The binder in this study, a nanobody, covered a patch on a domain of a copper-transporting ATPase where a helix ran beside a beta strand. The helix presented alanines, a serine and an arginine, the strand carried glutamates and another arginine, and loops bordered the site at either end. All structures and effects described here were computed, and real binding may differ from these predictions.

Target sequence: MSERTLQVNGMTCEGCEASVSRILAAINGVEEVRASAPAGTVTVELSEDVPDEMLRAAVEGAGFSVAGD

Starting nanobody sequence: QVQLVESGGGLVQAGGSLRLSCAASGRTEHIFGMGWFRQAPGKEREFVAAINLVRDITYYADSVKGRFTISRDNAKNTVYLQMNSLKPEDTAVYYCAAATTYSRRLYLEERYDYWGQGTQVTVSS

Predicted complex (target, then binder):
């Protein structure tokens, strides 16, 4: 399993953490999701190689933005 | 922030059936999984069954496979444990638990943040 951490802008509350977690959880290969609004981060544990673009698209689809490189 | 209330426990003869219910309230939008654990007197609490509420994947301990079924009512934030072909060895306090961090490893007790107070199930021979 591998771990990826995304820097996420716009998470202002625990409800935001739940929203982004739910969208990421639906992606095949995502085994765990840890979202922290205070830290502005979302960490996923992956069982397979999920493209970063797919993770970013899911976060953006939830209404948040992912900080670039 | 999440409250869990179990119901449906009781006394039943071997071979009988019971249905347990666990109703969740509070900040239920944060619940990603729910499970049942049981503890017999003098023994460690053990995993029974769980459901991943995002993917509808179910998990069962080997000792209950084929006899117990976990299901849910999404509209009511309630999960059920249908227990058939009960044996005296199934006698225990049954606890409902909820996970508020998404994980597919819901057979692990440490994935659960909230626990009910338990309901007694007694199976007489």
């Amino acid at each position: 399993m591998s771990e990826r951490t995304l820097q996420v802008n716009g998470m202002t509350c625990e409800g935001c953490e739940a929203s982004v977690s739910r969208i990421l959880a639906a992606i095949n290969g995502v085994e765990e999701v840890r979202a922290s609004a205070p830290a502005g981060t979302v960490t996923v544990e992956l069982s397979e190689d999920v493209p970063d673009e797919m993770l970013r698209a899911a976060v953006e689809g939830a209404g948040f933005s992912v900080a670039g490189d | 922030q999440v409250q869990l209330v179990e119901s449906g426990g009781g006394l039943v003869q071997a071979g009988g059936s019971l249905r347990l219910s666990c109703a969740a309230s509070g900040r239920t939008e944060h619940i990603f999984g729910m499970g049942w654990f049981r503890q017999a007197p003098g023994k460690e609490r053990e995993f029974v069954a769980a459901i991943n509420l995002v993917r509808d994947i179910t998990y069962y301990a080997d000792s209950v496979k084929g006899r117990f079924t976990i299901s849910r009512d999404n509209a009511k934030n309630t999960v059920y444990l249908q227990m058939n072909s009960l044996k005296p060895e199934d006698t225990a306090v049954y606890y409902c638990a909820a996970a508020t961090t998404y994980s597919r490893r819901l057979y692990l007790e440490e994935r659960y943040d909230y626990w009910g107070q338990g309901t007694q199930v007694t199976v007489s021979s």

Residues are numbered sequentially along each chain, without an antibody numbering scheme. At the start, the nanobody's CDR1 loop lay against the helix and the loop before it, CDR2 met the far end of the helix, and CDR3 ran along the strand. Each variant was made from the best design so far, called the template, and compared with it. Every edit refers to the nanobody.

The first variant carried R55K in CDR2, where the arginine had hydrogen-bonded to the target's N28 and to the backbone of A26. Predicted binding was essentially unchanged, and the starting design remained the template. The lysine kept the bond to the backbone of A26 and rested against that residue, but made no bond to N28. The N28 contact therefore seemed dispensable, at least while another donor served the end of the helix.

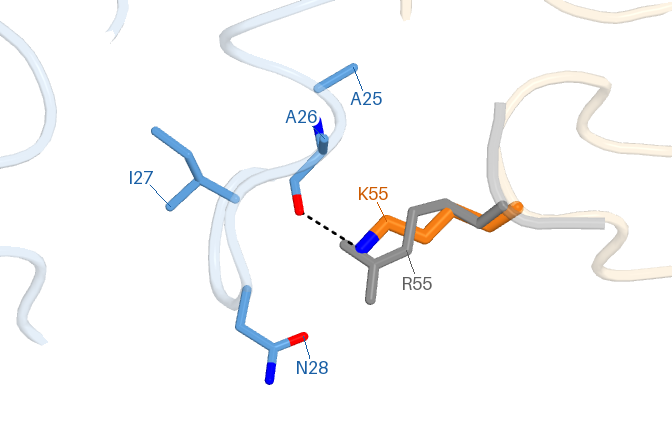
R55K is shown near target residues A25, A26, I27 and N28, with the old side chain in gray, the new one in orange and the target's residues in blue. Throughout, dashed lines are the polar contacts of just the one model drawn; the text goes by what most predictions agree on, which may be fewer bonds.

R55H put a shorter, ring-shaped side chain in place of the same arginine, the partner of the target's A26 and N28. Again predicted binding was about the same, and the edit was not kept. The histidine bonded to the target's backbone at A25 instead, and elsewhere the binder's R104 lost its salt bridge with the target's E31. Helix ends expose carbonyl oxygens, which may explain why arginine, lysine and histidine, all able to donate a hydrogen bond, each found a partner here.

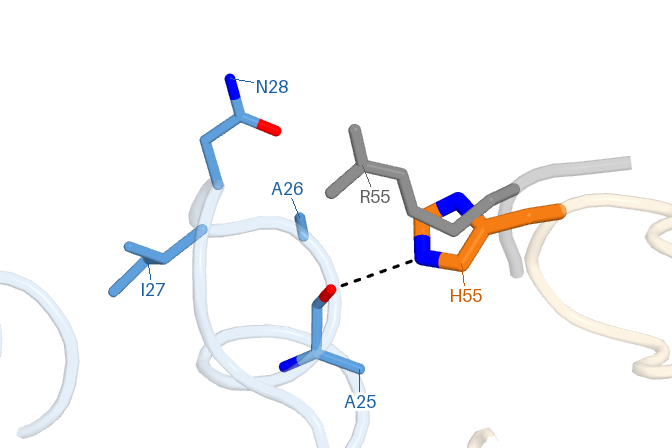
R55H is shown with target residues A25, A26, I27 and N28.

In CDR3, T101E replaced a threonine that lay against R34 on the target's strand. This improved predicted binding, and the variant became the template. The glutamate also lay against R34, while the binder's S103 stopped packing against the target's E32. A negative charge beside an arginine was plausibly favorable, but no salt bridge appeared, so the contacts alone did not explain the gain.

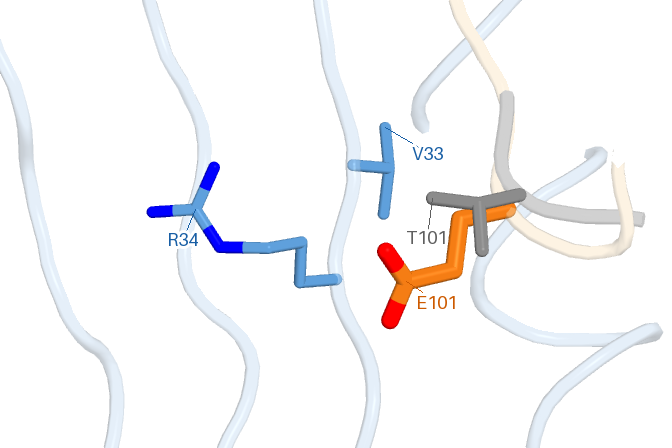
T101E is shown with target residues V33 and R34.

R27K+V54Y+S103R changed a residue in each CDR. In the template, R27 formed a salt bridge with the target's E14, V54 grazed A25, and S103 hydrogen-bonded to E32. Predicted binding was greatly reduced, and the variant was discarded. The nanobody could no longer be placed on the target with confidence, leaving no new contacts to read. Tyrosine and arginine may have been too bulky for sites that had held valine and serine, although no single edit could be blamed.

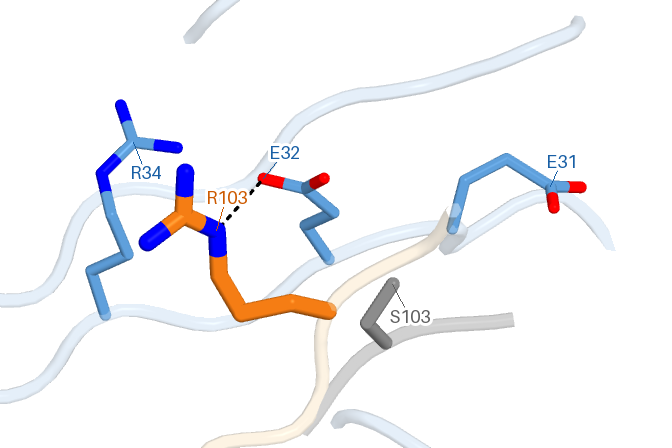
S103R is shown with target residues E31, E32 and R34.

F32V shortened a CDR1 side chain whose ring had lain across A18, S21 and R22 of the target's helix. The result was a large reduction in predicted binding, so the template kept its phenylalanine. No reliable complex was obtained. Small residues such as alanine and serine leave room on a helix for a flat ring, and valine, though also hydrophobic, was probably too short to cover that surface.

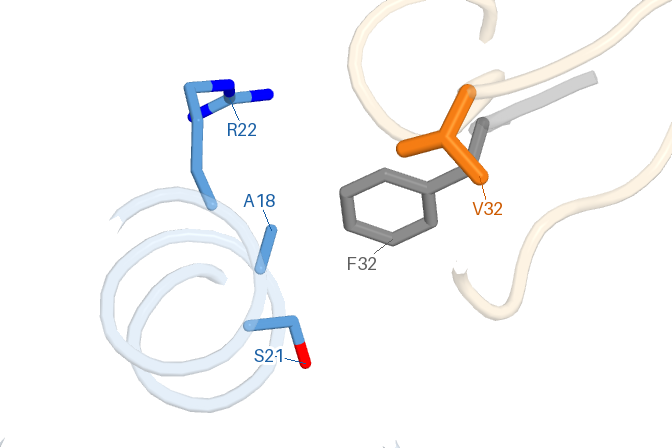
F32V is shown with target residues A18, S21 and R22.

R27K+Y102D+R105K combined two exchanges that preserved charge with one that introduced it. R27 had paired with the target's E14, while R105 had touched M1 and E32 and formed salt bridges with E32 and E45. Y102 had packed against the target's A25, E31, E32 and V33, with a hydrogen bond between its own backbone and that of V33. Predicted binding fell sharply, and none of the edits was kept. The position of the binder became uncertain. Y102D was the natural suspect, since it removed a ring and set a negative charge beside glutamates, but the lysines might also have contributed.

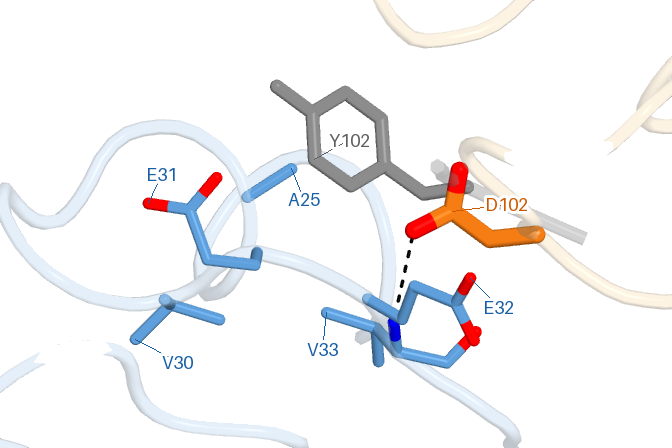
Y102D is shown with target residues A25, V30, E31, E32 and V33.

R111Q removed the charge from a CDR3 residue that had both lain against the target's E32 and formed a salt bridge with it. With this edit predicted binding was strongly reduced, and the arginine stayed. The glutamine only brushed E32. The binder's R55 regained a hydrogen bond to the target's N28 and its S103 packed against E32 again, but these did not make up the loss. Position 111 appeared to need a positive charge opposite the acidic strand.

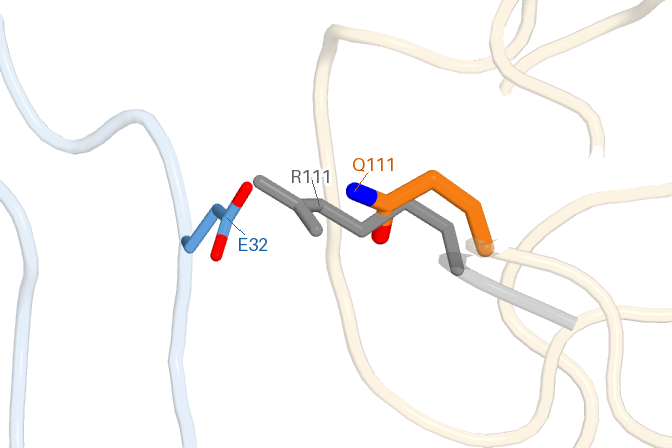
R111Q is shown with target residue E32.

R27L+F32W+R111Q altered the arginines paired with the target's E14 and E32, together with the phenylalanine lying on A18, S21 and R22. Here too predicted binding was much reduced, and the template stood. No dependable binding arrangement emerged. Because R111Q had caused a large loss by itself, the variant said little about leucine at position 27 or tryptophan at position 32.

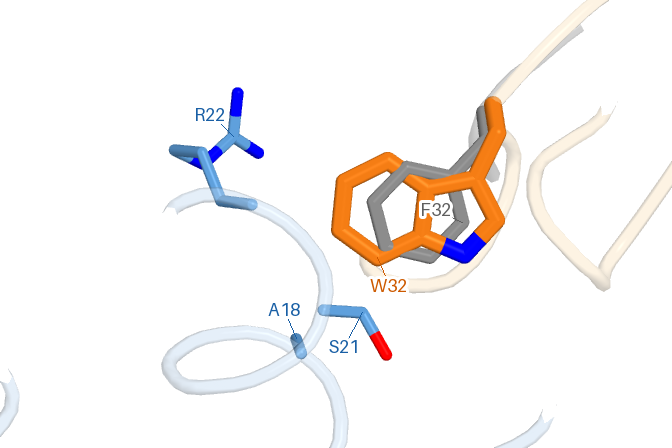
F32W is shown with target residues A18, S21 and R22.

Y102V exchanged the tyrosine that reached from A25 on the target's helix to E31, E32 and V33 on its strand. Predicted binding dropped steeply, and the edit was rejected. The complex could not be modelled with confidence. Valine favors strand conformations and could in principle have kept the backbone bond to V33, so the loss suggested that the tyrosine side chain itself mattered, perhaps by filling the space between helix and strand.

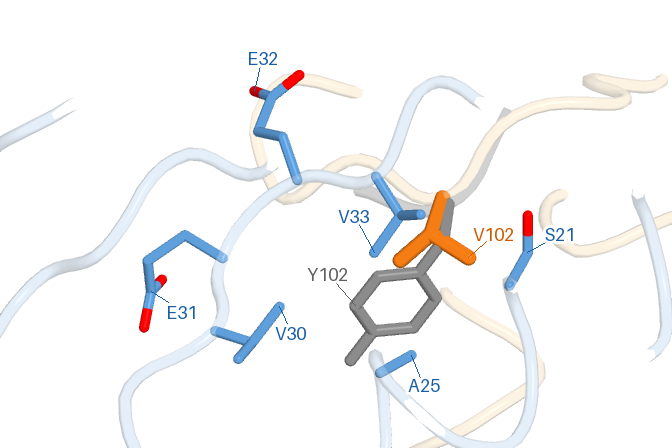
Y102V is shown with target residues S21, A25, V30, E31, E32 and V33.

Y102W placed a larger aromatic group at that same site among the target's A25, E31, E32 and V33. It, too, greatly reduced predicted binding and was set aside. The nanobody found no well-defined place on the target. Aromatic character was apparently not enough: the wider double ring may not have fitted where the tyrosine did, and it also lacked the tyrosine's hydroxyl group.

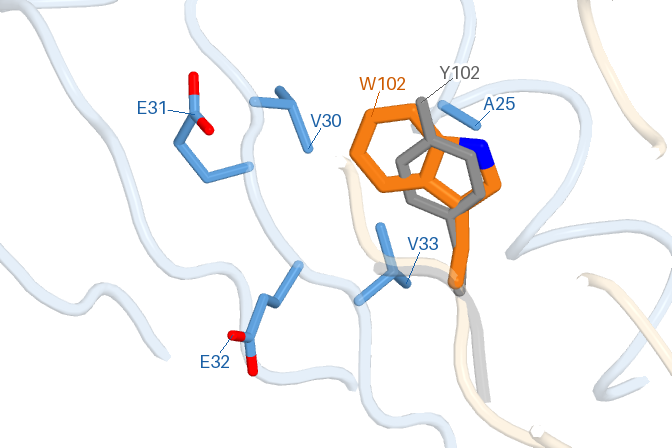
Y102W is shown with target residues A25, V30, E31, E32 and V33.

F32S put a small polar residue in place of the ring that covered the target's A18, S21 and R22. Predicted binding was far below that of the template, which was retained. As with valine, there was no trustworthy model of the complex. A small side chain had now been unfavorable whether polar or hydrophobic, consistent with a need for broad contact with the helix.

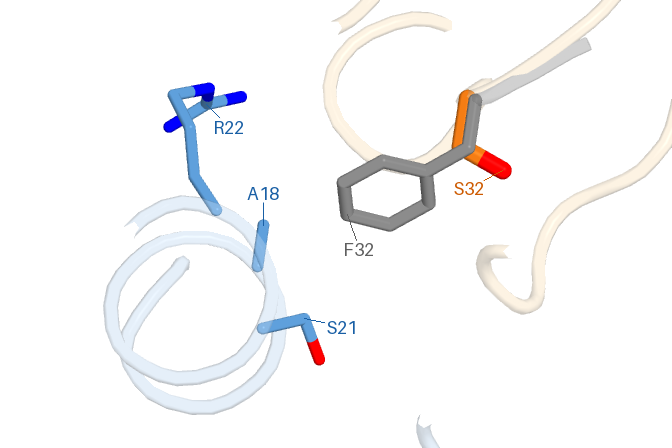
F32S is shown with target residues A18, S21 and R22.

R105F substituted an uncharged ring for the CDR3 arginine that touched the target's M1 and E32 and formed salt bridges with E32 and E45. Predicted binding hardly changed, and the template kept the arginine. The phenylalanine packed against the target's M1, E31 and E32. Elsewhere, the binder's H30 gained contact with the target's A18, and its S103 with E32. The added packing may have offset the lost salt bridges. Although both R105 and R111 paired with the target's E32, the charge at position 105 seemed the more replaceable.

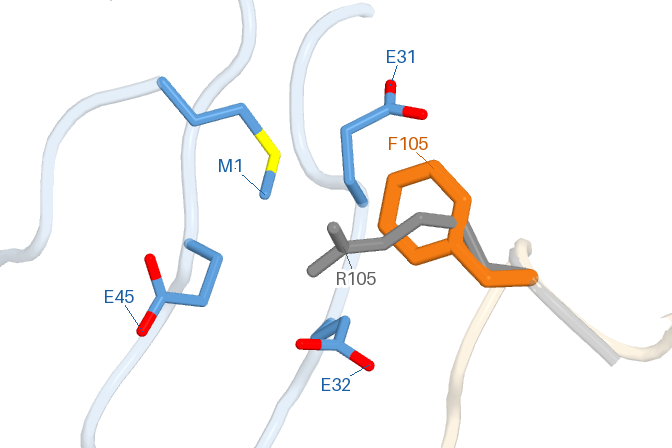
R105F is shown with target residues M1, E31, E32 and E45.

I31N+F32V+R55K involved the loops facing the helix. I31 had made only slight contact with the target's R22, F32 had covered A18, S21 and R22, and R55 had rested on A26 while bonding to the backbone of A25 and A26. A large reduction in predicted binding followed, and the variant was dropped. Its binding geometry was unresolved. F32V alone had been enough for such a loss and R55K had been neutral in the starting design, so the valine was the likely cause. The effect of I31N remained unknown.

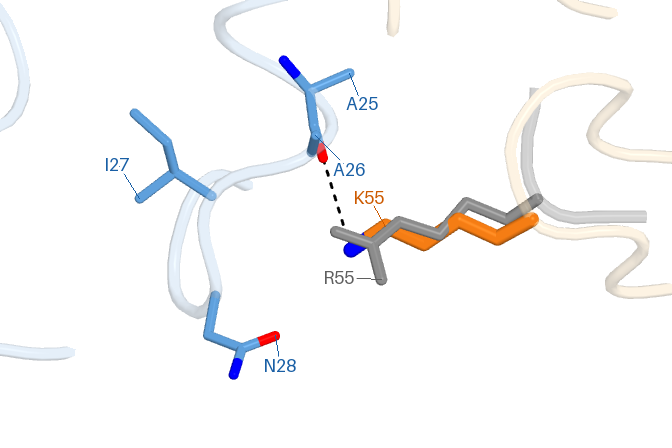
R55K is shown with target residues A25, A26, I27 and N28.

Y102N offered a small, neutral amide in place of the tyrosine packed against the target's A25, E31, E32 and V33. Predicted binding was severely reduced, leaving the template as it was. Once more the binder had no confident placement. Asparagine can form hydrogen bonds but offers little flat surface, so the result fitted the idea that this site depended on the size and shape of the tyrosine.

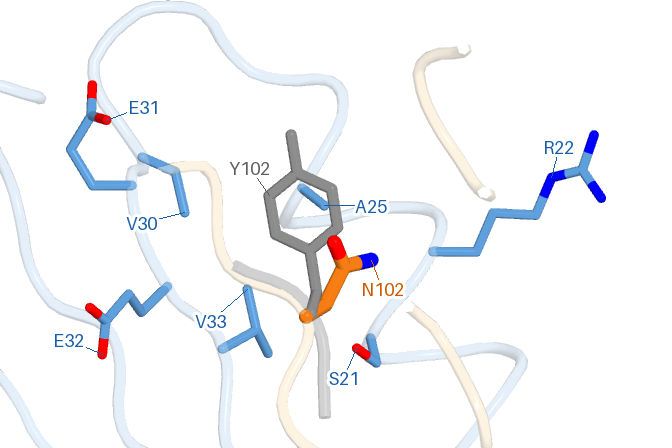
Y102N is shown with target residues S21, R22, A25, V30, E31, E32 and V33.

F32L+Y102N+R105D replaced the ring on the target's helix, the ring between helix and strand, and the arginine paired with the target's E32 and E45. The combination greatly reduced predicted binding and was not carried forward. It gave no credible complex. Y102N could account for that by itself, and an aspartate facing glutamates may have added repulsion. Whether leucine could serve at position 32 was left open.

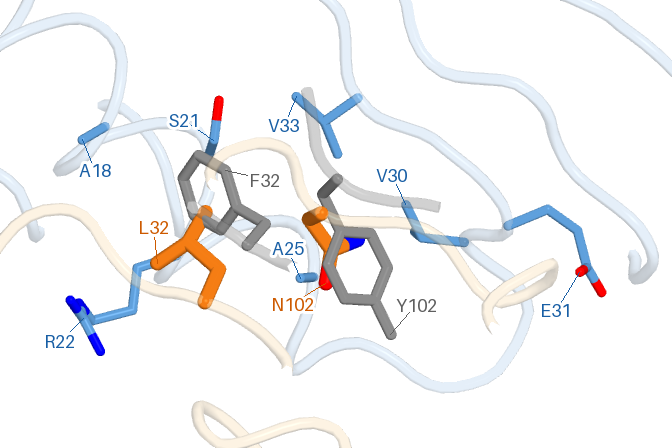
Y102N and F32L are shown with target residues A18, S21, R22, A25, V30, E31 and V33.

R104T shortened a CDR3 residue that had engaged the target's E31 through packing, a salt bridge and a hydrogen bond between the two backbones. Predicted binding improved, and this variant, which still carried T101E, became the template. The threonine kept the packing and the backbone pairing, and added hydrogen bonds to both the side chain and the backbone of E31. The binder's H30 also gained contact with the target's A18, and its S103 with E32. Threonine suits an extended backbone and holds its hydroxyl close to the main chain, which probably served this strand edge better than a flexible, exposed ion pair.

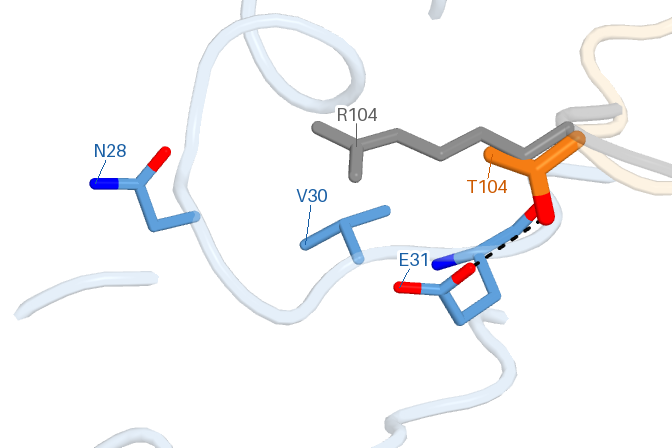
R104T is shown with target residues N28, V30 and E31.

E29W+M34V+R111K came next. In CDR1, E29 had bonded through its backbone to the target's R22, and M34 had no consistent contact with the target. In CDR3, R111 had formed a salt bridge with the target's E32. Together the edits improved predicted binding, and all three entered the template. W29 kept the backbone bond and packed against the target's E14, V34 stayed out of contact, and K111 preserved the salt bridge. The binder's I31 gained a backbone hydrogen bond to the target's R22. Replacing a negative charge near E14 with a broad ring was a plausible source of the gain, but no edit was tested alone. Unlike glutamine, lysine retained the positive charge at position 111.

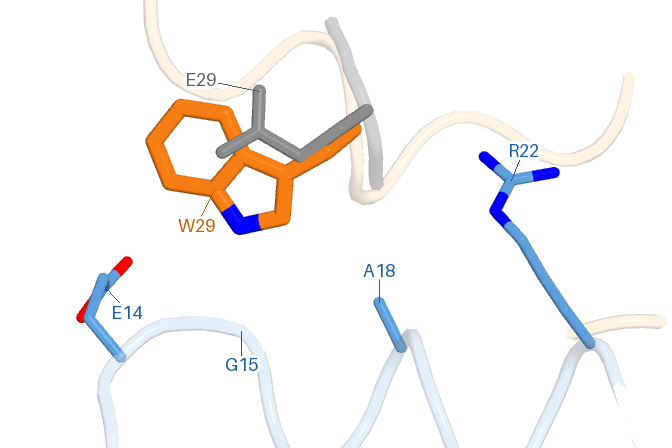
E29W is shown with target residues E14, G15, A18 and R22.

Y102K introduced a positive charge where the tyrosine lay against the target's A25, E31, E32 and V33. Predicted binding was greatly reduced, and the tyrosine was retained. The model of the complex was unreliable. Although lysine complemented the nearby glutamates in charge, its thin, flexible chain presumably could not reproduce the fit of the ring.

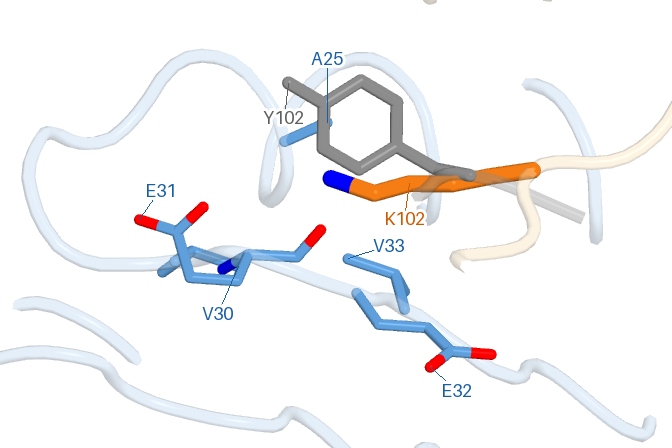
Y102K is shown with target residues A25, V30, E31, E32 and V33.

T104P replaced the threonine that packed against the target's E31 and hydrogen-bonded to both its backbone and its side chain. Predicted binding suffered a large reduction, so the threonine stayed. No convincing complex was found. Proline lacks a backbone amide hydrogen and restricts the shape of the chain, so it probably disrupted the pairing with E31 that both arginine and threonine had maintained.

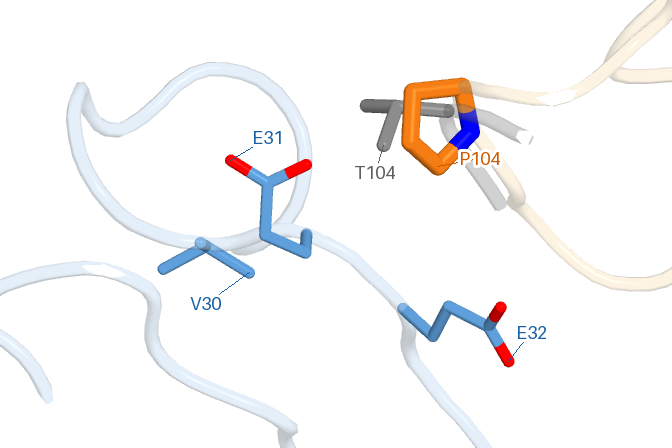
T104P is shown with target residues V30, E31 and E32.

The best design overall was therefore E29W+M34V+T101E+R104T+R111K. Its predicted binding was greatly improved over that of the starting nanobody, and its interface was modelled with confidence.

Final nanobody sequence: QVQLVESGGGLVQAGGSLRLSCAASGRTWHIFGVGWFRQAPGKEREFVAAINLVRDITYYADSVKGRFTISRDNAKNTVYLQMNSLKPEDTAVYYCAAATEYSTRLYLEEKYDYWGQGTQVTVSS

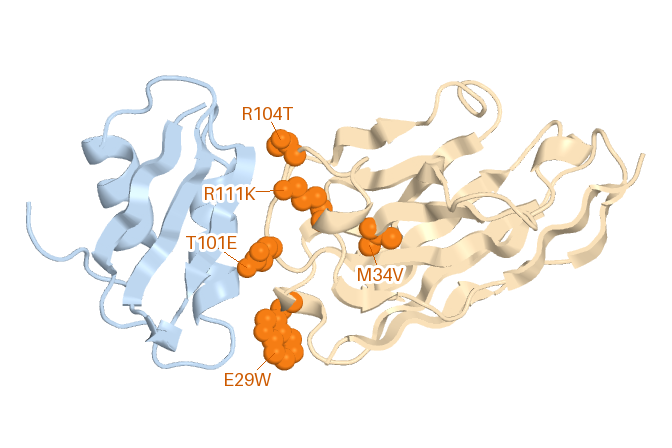
The whole final complex is shown with the target in pale blue, the binder in pale orange and the side chains that differ from the start as orange spheres.

Taken together, the predictions favored a binder with two closely fitted aromatic side chains: F32 on the target's A18, S21 and R22, and Y102 between A25 and the strand from E31 to V33. Along that strand they favored backbone hydrogen bonds from binder positions 102 and 104, with threonine at 104 adding bonds to the target's E31. They also favored a positive residue at binder position 111 opposite the target's E32, and glutamate at 101 beside the target's R34. Tryptophan at 29, against the target's E14, belonged to a favorable combination, though its own share was unknown.

There was more freedom at binder position 55, where arginine, lysine and histidine performed similarly, and at 105, where phenylalanine could stand in for arginine. The changes to avoid, by these predictions, were a small side chain at 32, proline at 104, loss of the charge at 111, and replacement of the tyrosine at 102, where smaller, larger and charged alternatives all fared far worse.